# Mutating a minibinder against a Leptospiraceae anti-sigma factor antagonist

The target was the anti-sigma factor antagonist from a Leptospiraceae bacterium.

Target sequence: MSSDFNEEAEILSVVIQSGELLAIRLNEDLKMENAPEFFEGFQQALEDTHSTVVVDFSRIRFVDSSGVGILLKCAHSIRNRGGRFRILGLSRALLSVFKLAGLLKIFEVMENEQAQKEYPALFE

Starting binder sequence: DEEFERIRKEFAERLKALKRKAKEKSPDSKLVDRIFYILYSVLESLDDPELIAFFMEIVESRIEELIRKQ

A model of the two together, with the target as the first chain:
Amino acid sequence: MSSDFNEEAEILSVVIQSGELLAIRLNEDLKMENAPEFFEGFQQALEDTHSTVVVDFSRIRFVDSSGVGILLKCAHSIRNRGGRFRILGLSRALLSVFKLAGLLKIFEVMENEQAQKEYPALFE
Amino acid sequence: DEEFERIRKEFAERLKALKRKAKEKSPDSKLVDRIFYILYSVLESLDDPELIAFFMEIVESRIEELIRKQ
């Protein structure tokens, strides 16, 4: 029986896809096994008008090195078009990983208070 | 293919040199070890020379900045 196919892990949800903003939410931890699926979903959601991409990490607790690599690929593509790639909702554990690796300079990480103010739809 | 692996190895050697500098300046040698383990792991996962160059540009700039503050 495959009744849980309808509960398939959509690796991401598109929360806002309007004007210059694409806001997506990760629904699964980002790892080697699903990084290609995330990239495909990101590419499908991204439109030429989007100049700001926001990725919400509030539902996940783990990212491996392949996950970091795919996020870098996404950030690089947005930077190449003059855009901004922002991350919010990092758990304490994930924030520590990003800080330890010096990755905060690669990814624009938003404080929760700022994120709530700028992107309230992600917090509903 | 062989050219790509040569480039990756060159950047890995640059990370190694940065790690030595960071350990000389940092009071917390174990933290430096953990940071660079992650950086090596990310470098190993990148399969595009442009992504590697982008990654290395930012990492080198950030690490050199931190070293100067010490």
């Amino acid at each position: 029986m495959s009744s849980d196919f309808n509960e398939e892990a959509e690796i991401l949800s598109v929360v806002i896809q309007s004007g210059e903003l694409l806001a997506i939410r990760l629904n699964e931890d980002l790892k080697m096994e699903n990084a290609p699926e995330f990239f495909e979903g990101f590419q499908q959601a991204l439109e030429d008008t989007h100049s700001t991409v926001v990725v919400d990490f509030s539902r996940i607790r783990f990212v491996d090195s392949s996950g970091v690599g795919i996020l870098l690929k996404c950030a690089h593509s947005i930077r190449n078009r003059g855009g901004r790639f922002r991350i919010l909702g990092l758990s304490r554990a994930l924030l520590s990983v990003f800080k330890l690796a010096g990755l905060l300079k690669i990814f624009e990480v938003m404080e929760n208070e700022q994120a709530q103010k700028e992107y309230p739809a992600l917090f509903e | 293919d062989e050219e790509f692996e040569r480039i990756r190895k060159e950047f890995a050697e640059r990370l190694k040199a940065l790690k030595r500098k960071a350990k000389e300046k940092s009071p917390d040698s174990k933290l430096v070890d953990r940071i660079f383990y992650i950086l090596y792991s990310v470098l190993e996962s990148l399969d595009d020379p442009e992504l590697i160059a982008f990654f290395m540009e930012i990492v080198e700039s950030r690490i050199e900045e931190l070293i100067r503050k010490q």

All structures and binding effects described here were computed, not measured.

## Round 1

Ile35Thr, Val42Ile and Phe54Trp together came out ahead of the starting binder in the prediction, giving a new incumbent, or best design so far. On helix 3, Trp54 kept phenylalanine's contacts with target Leu72, His76 and Arg79, and its larger ring also reached Ala75 and Ile106. On helix 2, Ile42 still met target Val68, while Thr35 lost target Ala101 and only grazed Leu100. Tryptophan's wider coverage may explain the gain, but it was not tested alone.

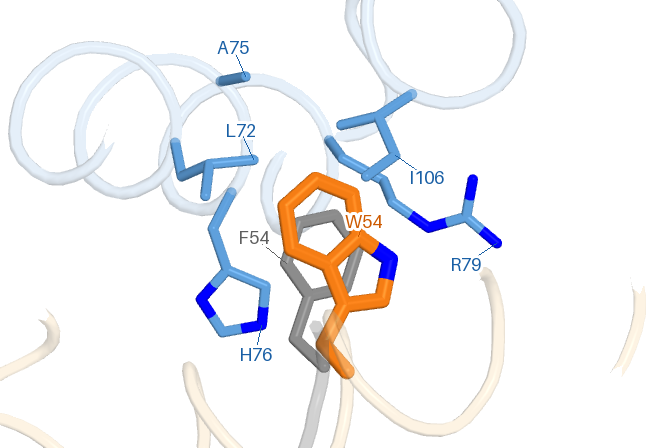
Phe54Trp, with the old side chain in gray, the new in orange, and target Leu72, Ala75, His76, Arg79 and Ile106 in blue. Throughout, dashed lines are the polar contacts of just the one model drawn; the text counts only contacts that most of the models share.

## Round 2

Leu31Arg, Leu46Asp and Ile58Glu were predicted to be harmful and were dropped. Leu31 had rested against target Leu100, the loop residue Leu46 against target Gly69 and Leu72, and Ile58 against target Ile106. The mutant could not be placed reliably, plausibly because charges lose their hydration against nonpolar surfaces and gain little in return.

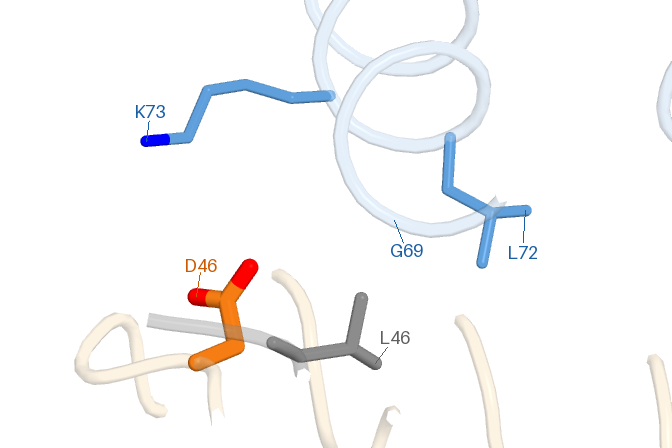
Leu46Asp beside target Gly69, Leu72 and Lys73.

## Round 3

With Ile38Glu, Ile42Met and Glu50Gln, predicted affinity decreased sharply, and the incumbent stayed. Ile38 had covered target Leu100 and Ala101, Ile42 target Val68, and Glu50 target His76. No dependable binding arrangement emerged. A carboxylate at the hydrophobic position 38 was the likeliest culprit, though the other mutations may have contributed.

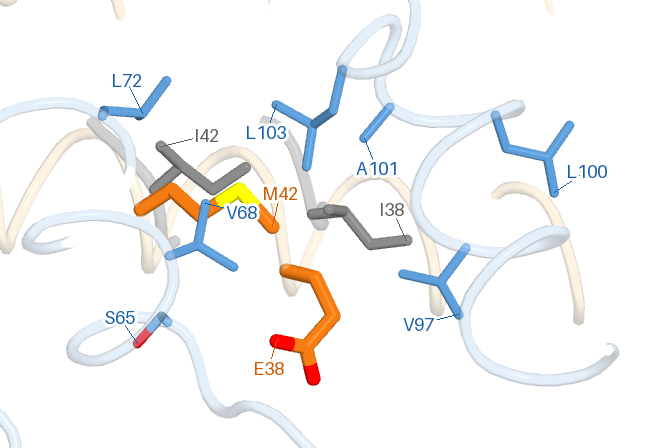
Ile42Met and Ile38Glu among target residues including Val68, Val97, Leu100 and Ala101.

## Round 4

Ser45Asp and Asp47Glu were predicted to destabilize the complex and were discarded. Ser45 had hydrogen-bonded to the backbone of target Ser65, whereas Asp45 bonded to both Ser65 and Ser66. In the binder's loop, the longer Glu47 lost aspartate's salt bridge to target Lys73. The new hydrogen bonds apparently did not repay that loss or the cost of dehydrating Asp45.

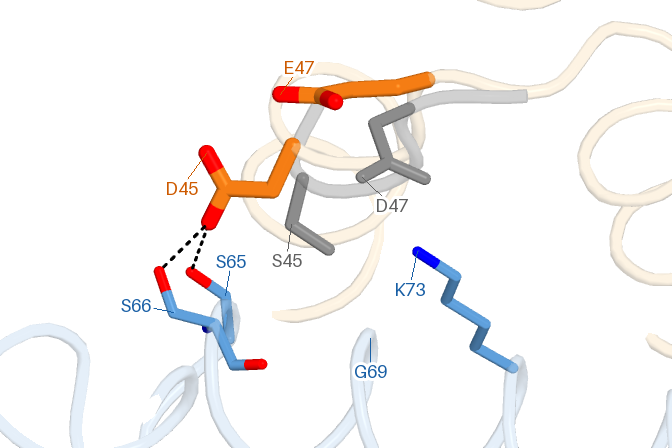
Ser45Asp and Asp47Glu with target Ser65, Ser66, Gly69 and Lys73.

## Round 5

Ser29Lys and Leu43Lys made the design more likely to bind, by the model, and both were kept. Neither helix 2 position touched the target steadily, before or after, so the effect was presumably indirect. Elsewhere, binder Arg62 gained a hydrogen bond to the backbone of target Leu100 and contact with Ala101, and binder Glu65 formed a salt bridge with target Lys105. Binder Leu46 eased away from target Gly69.

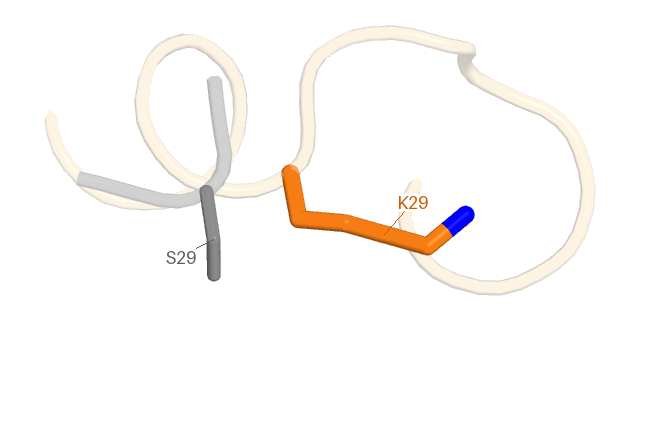
Ser29Lys, with no target residue near enough to draw.

## Round 6

Thr35Val, Glu50Lys and Ile58Thr came out behind in the prediction, leaving the incumbent in place. Val35 sat more snugly against target Leu100, Lys50 still brushed target His76, and Thr58 still met target Ile106. However, binder Ser41 and Arg62 lost their hydrogen bonds to the target, and Trp54 lost target Arg79. A smaller, polar residue at 58 may have supported helix 3 less well.

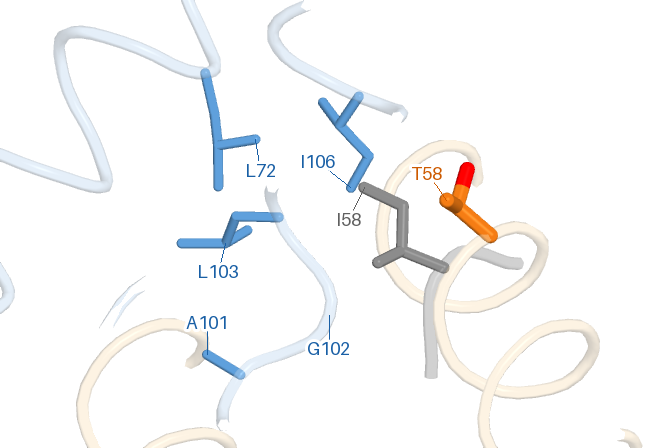
Ile58Thr near target Leu72, Leu103 and Ile106.

## Round 7

Ser45Ala with Leu51Ala was predicted to be very harmful and was rejected. Ser45 had engaged target Ser65 and Ser66, while Leu51 had lain across target Leu72, Lys73 and His76. The model found no convincing placement for the mutant, perhaps because alanine offered neither serine's hydroxyl nor leucine's bulk.

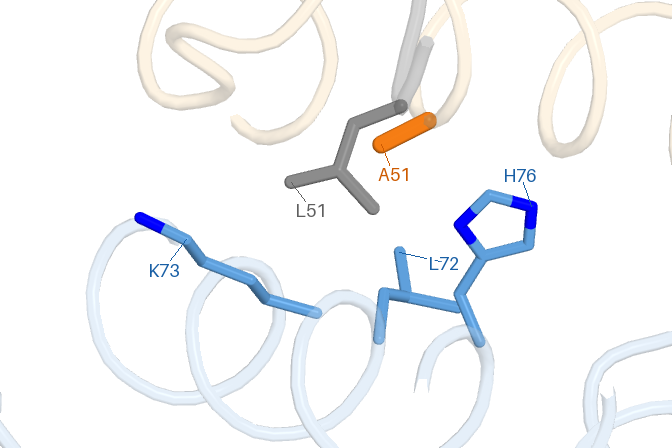
Leu51Ala facing target Leu72, Lys73 and His76.

## Round 8

Glu50Phe and Glu65Tyr left the binder far less likely to bind, by the model, so neither was retained. Glu50 had only skimmed target His76 and Asn80, while Glu65 had paired with target Lys105. The aromatic replacements could not form salt bridges, but with the mutant's position uncertain, the contacts did not explain so large a drop.

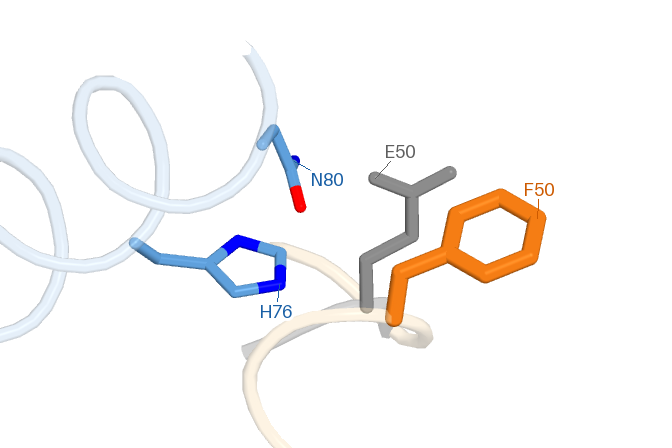
Glu50Phe near target His76 and Asn80.

## Round 9

Asp47Glu and Arg62Val fell far behind the incumbent in the prediction and were dropped. Glu47 lost what was by then a faint contact with target Lys73. Val62 touched target Lys105, giving up arginine's contact with Ala101 and its bond to the Leu100 backbone, which valine's side chain cannot make. Binder Glu65 also lost its salt bridge. Arginine's reach probably mattered, although Asp47Glu had also featured in round 4's setback.

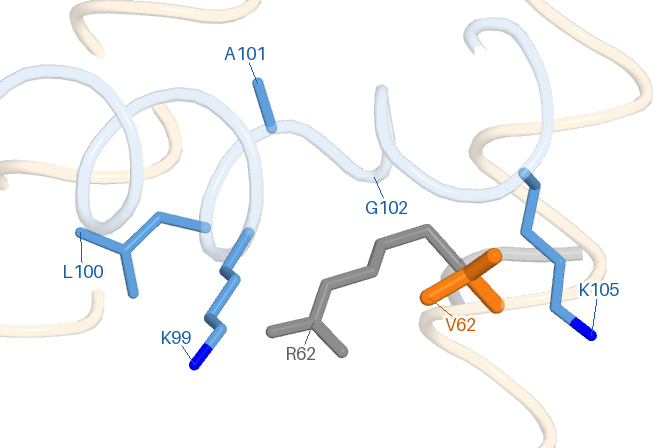
Arg62Val with target Leu100, Ala101, Gly102 and Lys105.

## Round 10

Ser45Thr alone increased predicted affinity and joined the incumbent. At the end of helix 2, threonine nestled against target Ser65 and Ser66 without serine's hydrogen bond to the backbone. Binder Ser41 lost its hydrogen bond too, and Glu65 its salt bridge. The added methyl group seemed to improve the fit enough to outweigh these polar links.

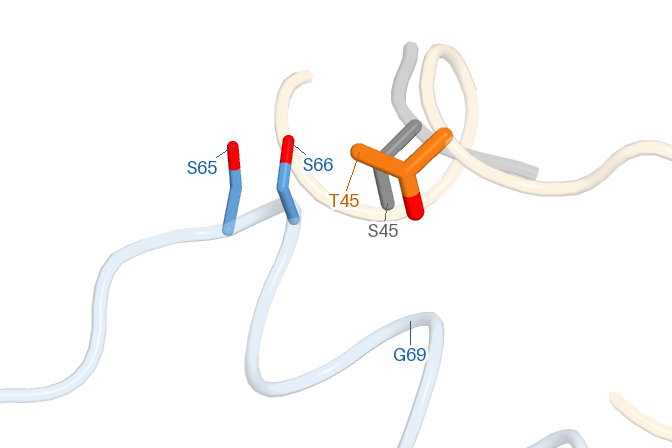
Ser45Thr beside target Ser65, Ser66 and Gly69.

## Round 11

Leu31Tyr, Leu46Met and Ile58Met were predicted to destabilize the complex greatly, and the incumbent stood. The new side chains still met target Leu100, Leu72 and Ile106, respectively. Yet Trp54 lost target Ala75, and Arg62 lost its hold on target Leu100 and Ala101. Longer side chains may have preserved local contact while displacing their neighbors.

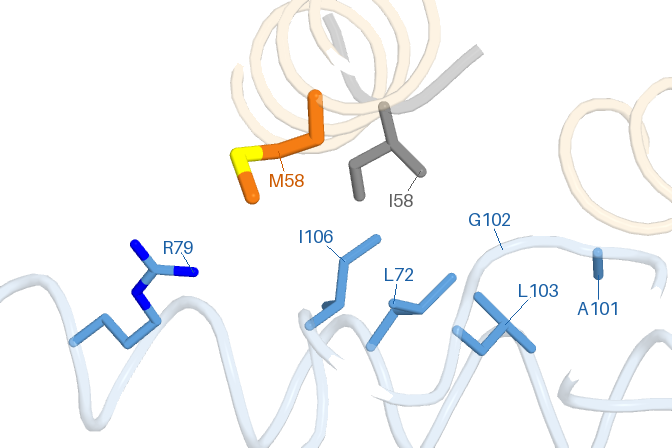
Ile58Met among target residues including Leu72, Leu103 and Ile106.

## Round 12

Leu15Met and Glu50Ser were predicted to be helpful and were carried forward. Position 15, on helix 1, made no lasting target contact with either side chain. Glu50 had grazed target His76 and Asn80, and Ser50 grazed only His76. These small differences did not explain the gain.

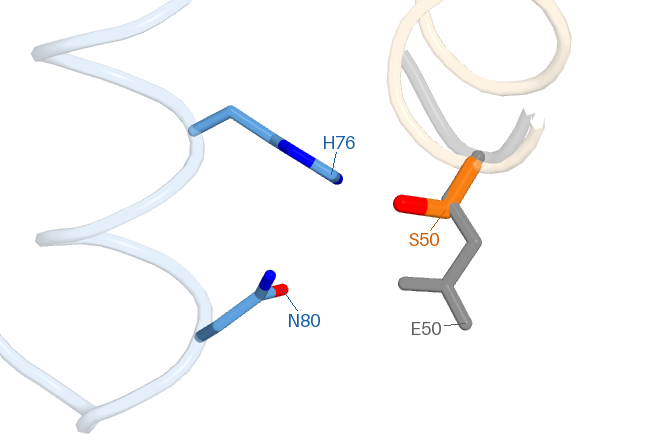
Glu50Ser near target His76 and Asn80.

## Round 13

Predicted affinity decreased steeply with Leu46Gln and Leu51Phe, which were discarded. Gln46 lost leucine's light contact with target Gly69 and Leu72. Phe51 kept target Leu72 but lost Lys73 and His76. The salt bridge from binder Asp47 also broke, and Trp54 left target Ala75 and Arg79. A polar loop residue, a rigid ring or both may have unseated the start of helix 3.

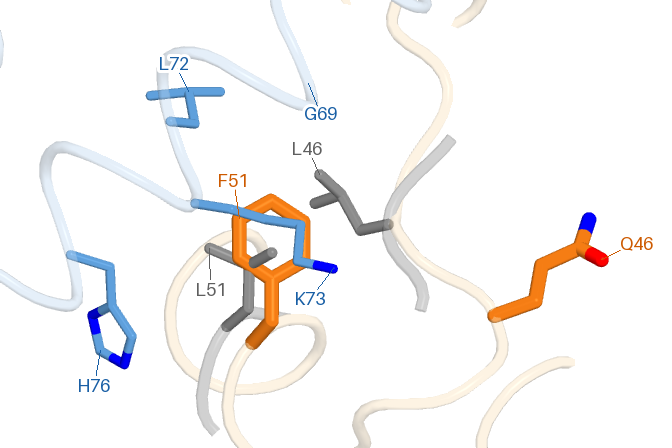
Leu51Phe and Leu46Gln with target Gly69, Leu72, Lys73 and His76.

## Round 14

Ile7Val, Asp33Glu and Ile38Leu came out ahead in the prediction and entered the incumbent. Positions 7 and 33 had no steady target contacts in either design. Where Ile38 had met only target Leu100, Leu38 also reached Val97 and Ala101. Leucine branches farther from the backbone, which may have suited this hydrophobic patch, though its effect was not isolated.

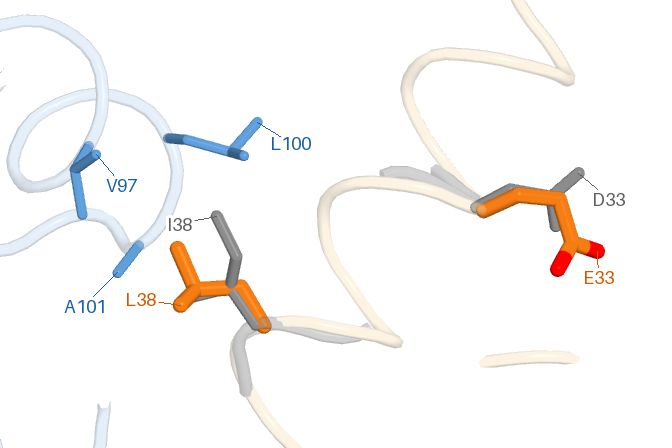
Ile38Leu and Asp33Glu with target Val97, Leu100 and Ala101.

## Round 15

Arg34Asn and Phe55Ala made binding much less likely, by the model, and were rejected. Arg34 had only brushed target Leu100, whereas Phe55 had pressed against target Leu72. The mutant had no trustworthy bound structure. Removing the ring plausibly left a cavity at the center of the interface.

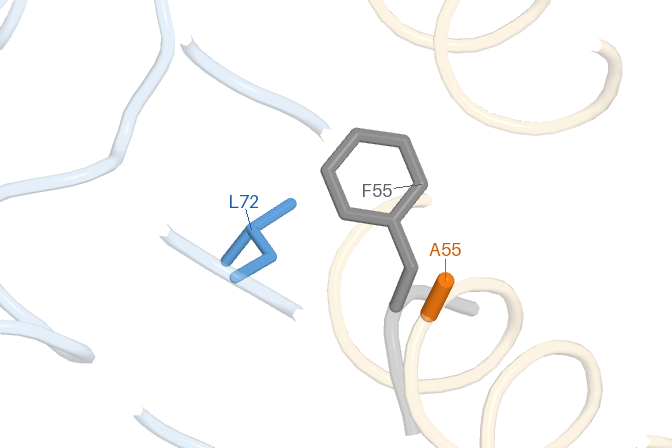
Phe55Ala opposite target Leu72.

## Round 16

Arg14Lys and Ser41Ala were predicted to be harmless but brought no clear gain, so the incumbent remained. Position 14 stayed off the interface, and Ala41 touched target Ser65 as lightly as serine had, suggesting that the hydroxyl was dispensable.

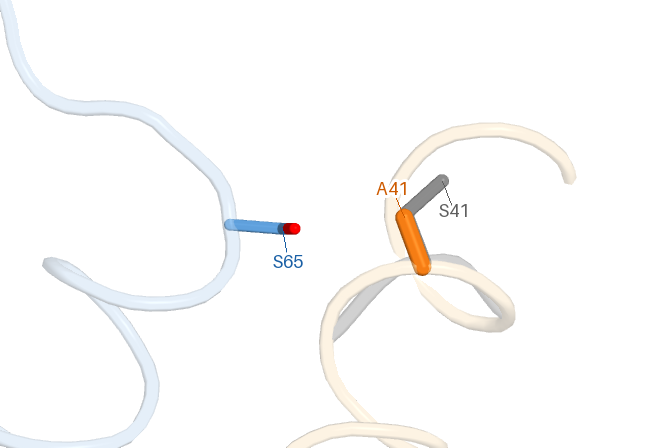
Ser41Ala beside target Ser65.

## Round 17

Ala22Gly, Pro27Lys and Ser41Ala came out about level in the prediction and were not adopted. Positions 22 and 27 remained without steady target contacts, and Ala41 again skimmed target Ser65. Binder Arg62 gained a hydrogen bond to the backbone of target Lys99, with no evident net benefit.

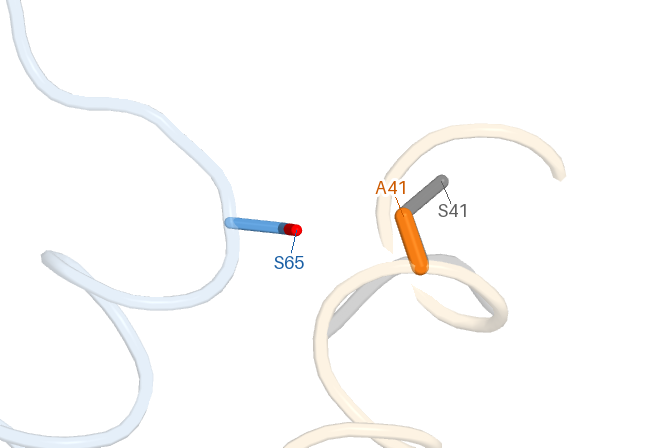
Ser41Ala and the neighboring target Ser65.

## What this target wants from a binder

The round 14 design was the best overall and came out far ahead of the start in the prediction, with a confidently modelled interface. It carried Ile7Val, Leu15Met, Ser29Lys, Asp33Glu, Ile35Thr, Ile38Leu, Val42Ile, Leu43Lys, Ser45Thr, Glu50Ser and Phe54Trp.

Final binder sequence: DEEFERVRKEFAERMKALKRKAKEKSPDKKLVERTFYLLYSIKETLDDPSLIAWFMEIVESRIEELIRKQ

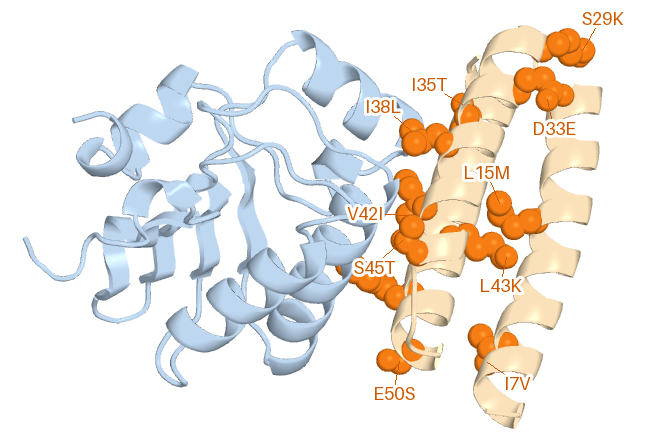
The final complex, with the target in pale blue, the binder in pale orange, and side chains that differ from the start as orange spheres.

The predictions favored a closely fitted hydrophobic face on helices 2 and 3, although most evidence came from combined mutations. On helix 2, they favored aliphatic side chains: Leu38 against target Val97, Leu100 and Ala101, and Ile42 against target Val68. On helix 3, they favored Leu51 and the aromatic Trp54 and Phe55 around target Leu72, with the branched Ile58 against target Leu103 and Ile106.

At the rim, the preferred residues were Thr45 against target Ser65 and Ser66, Leu46 over target Gly69, the short, acidic Asp47 paired with target Lys73, and the long Arg62 bonded to the backbone of target Leu100.

The combinations to avoid, by the model, put charges on the hydrophobic face, trimmed Leu51, Phe55 or Arg62, lengthened Asp47, replaced Leu46 or Ile58, or placed aromatic rings at binder positions 50, 51 or 65. Extra hydrogen bonds were no guarantee of higher predicted affinity.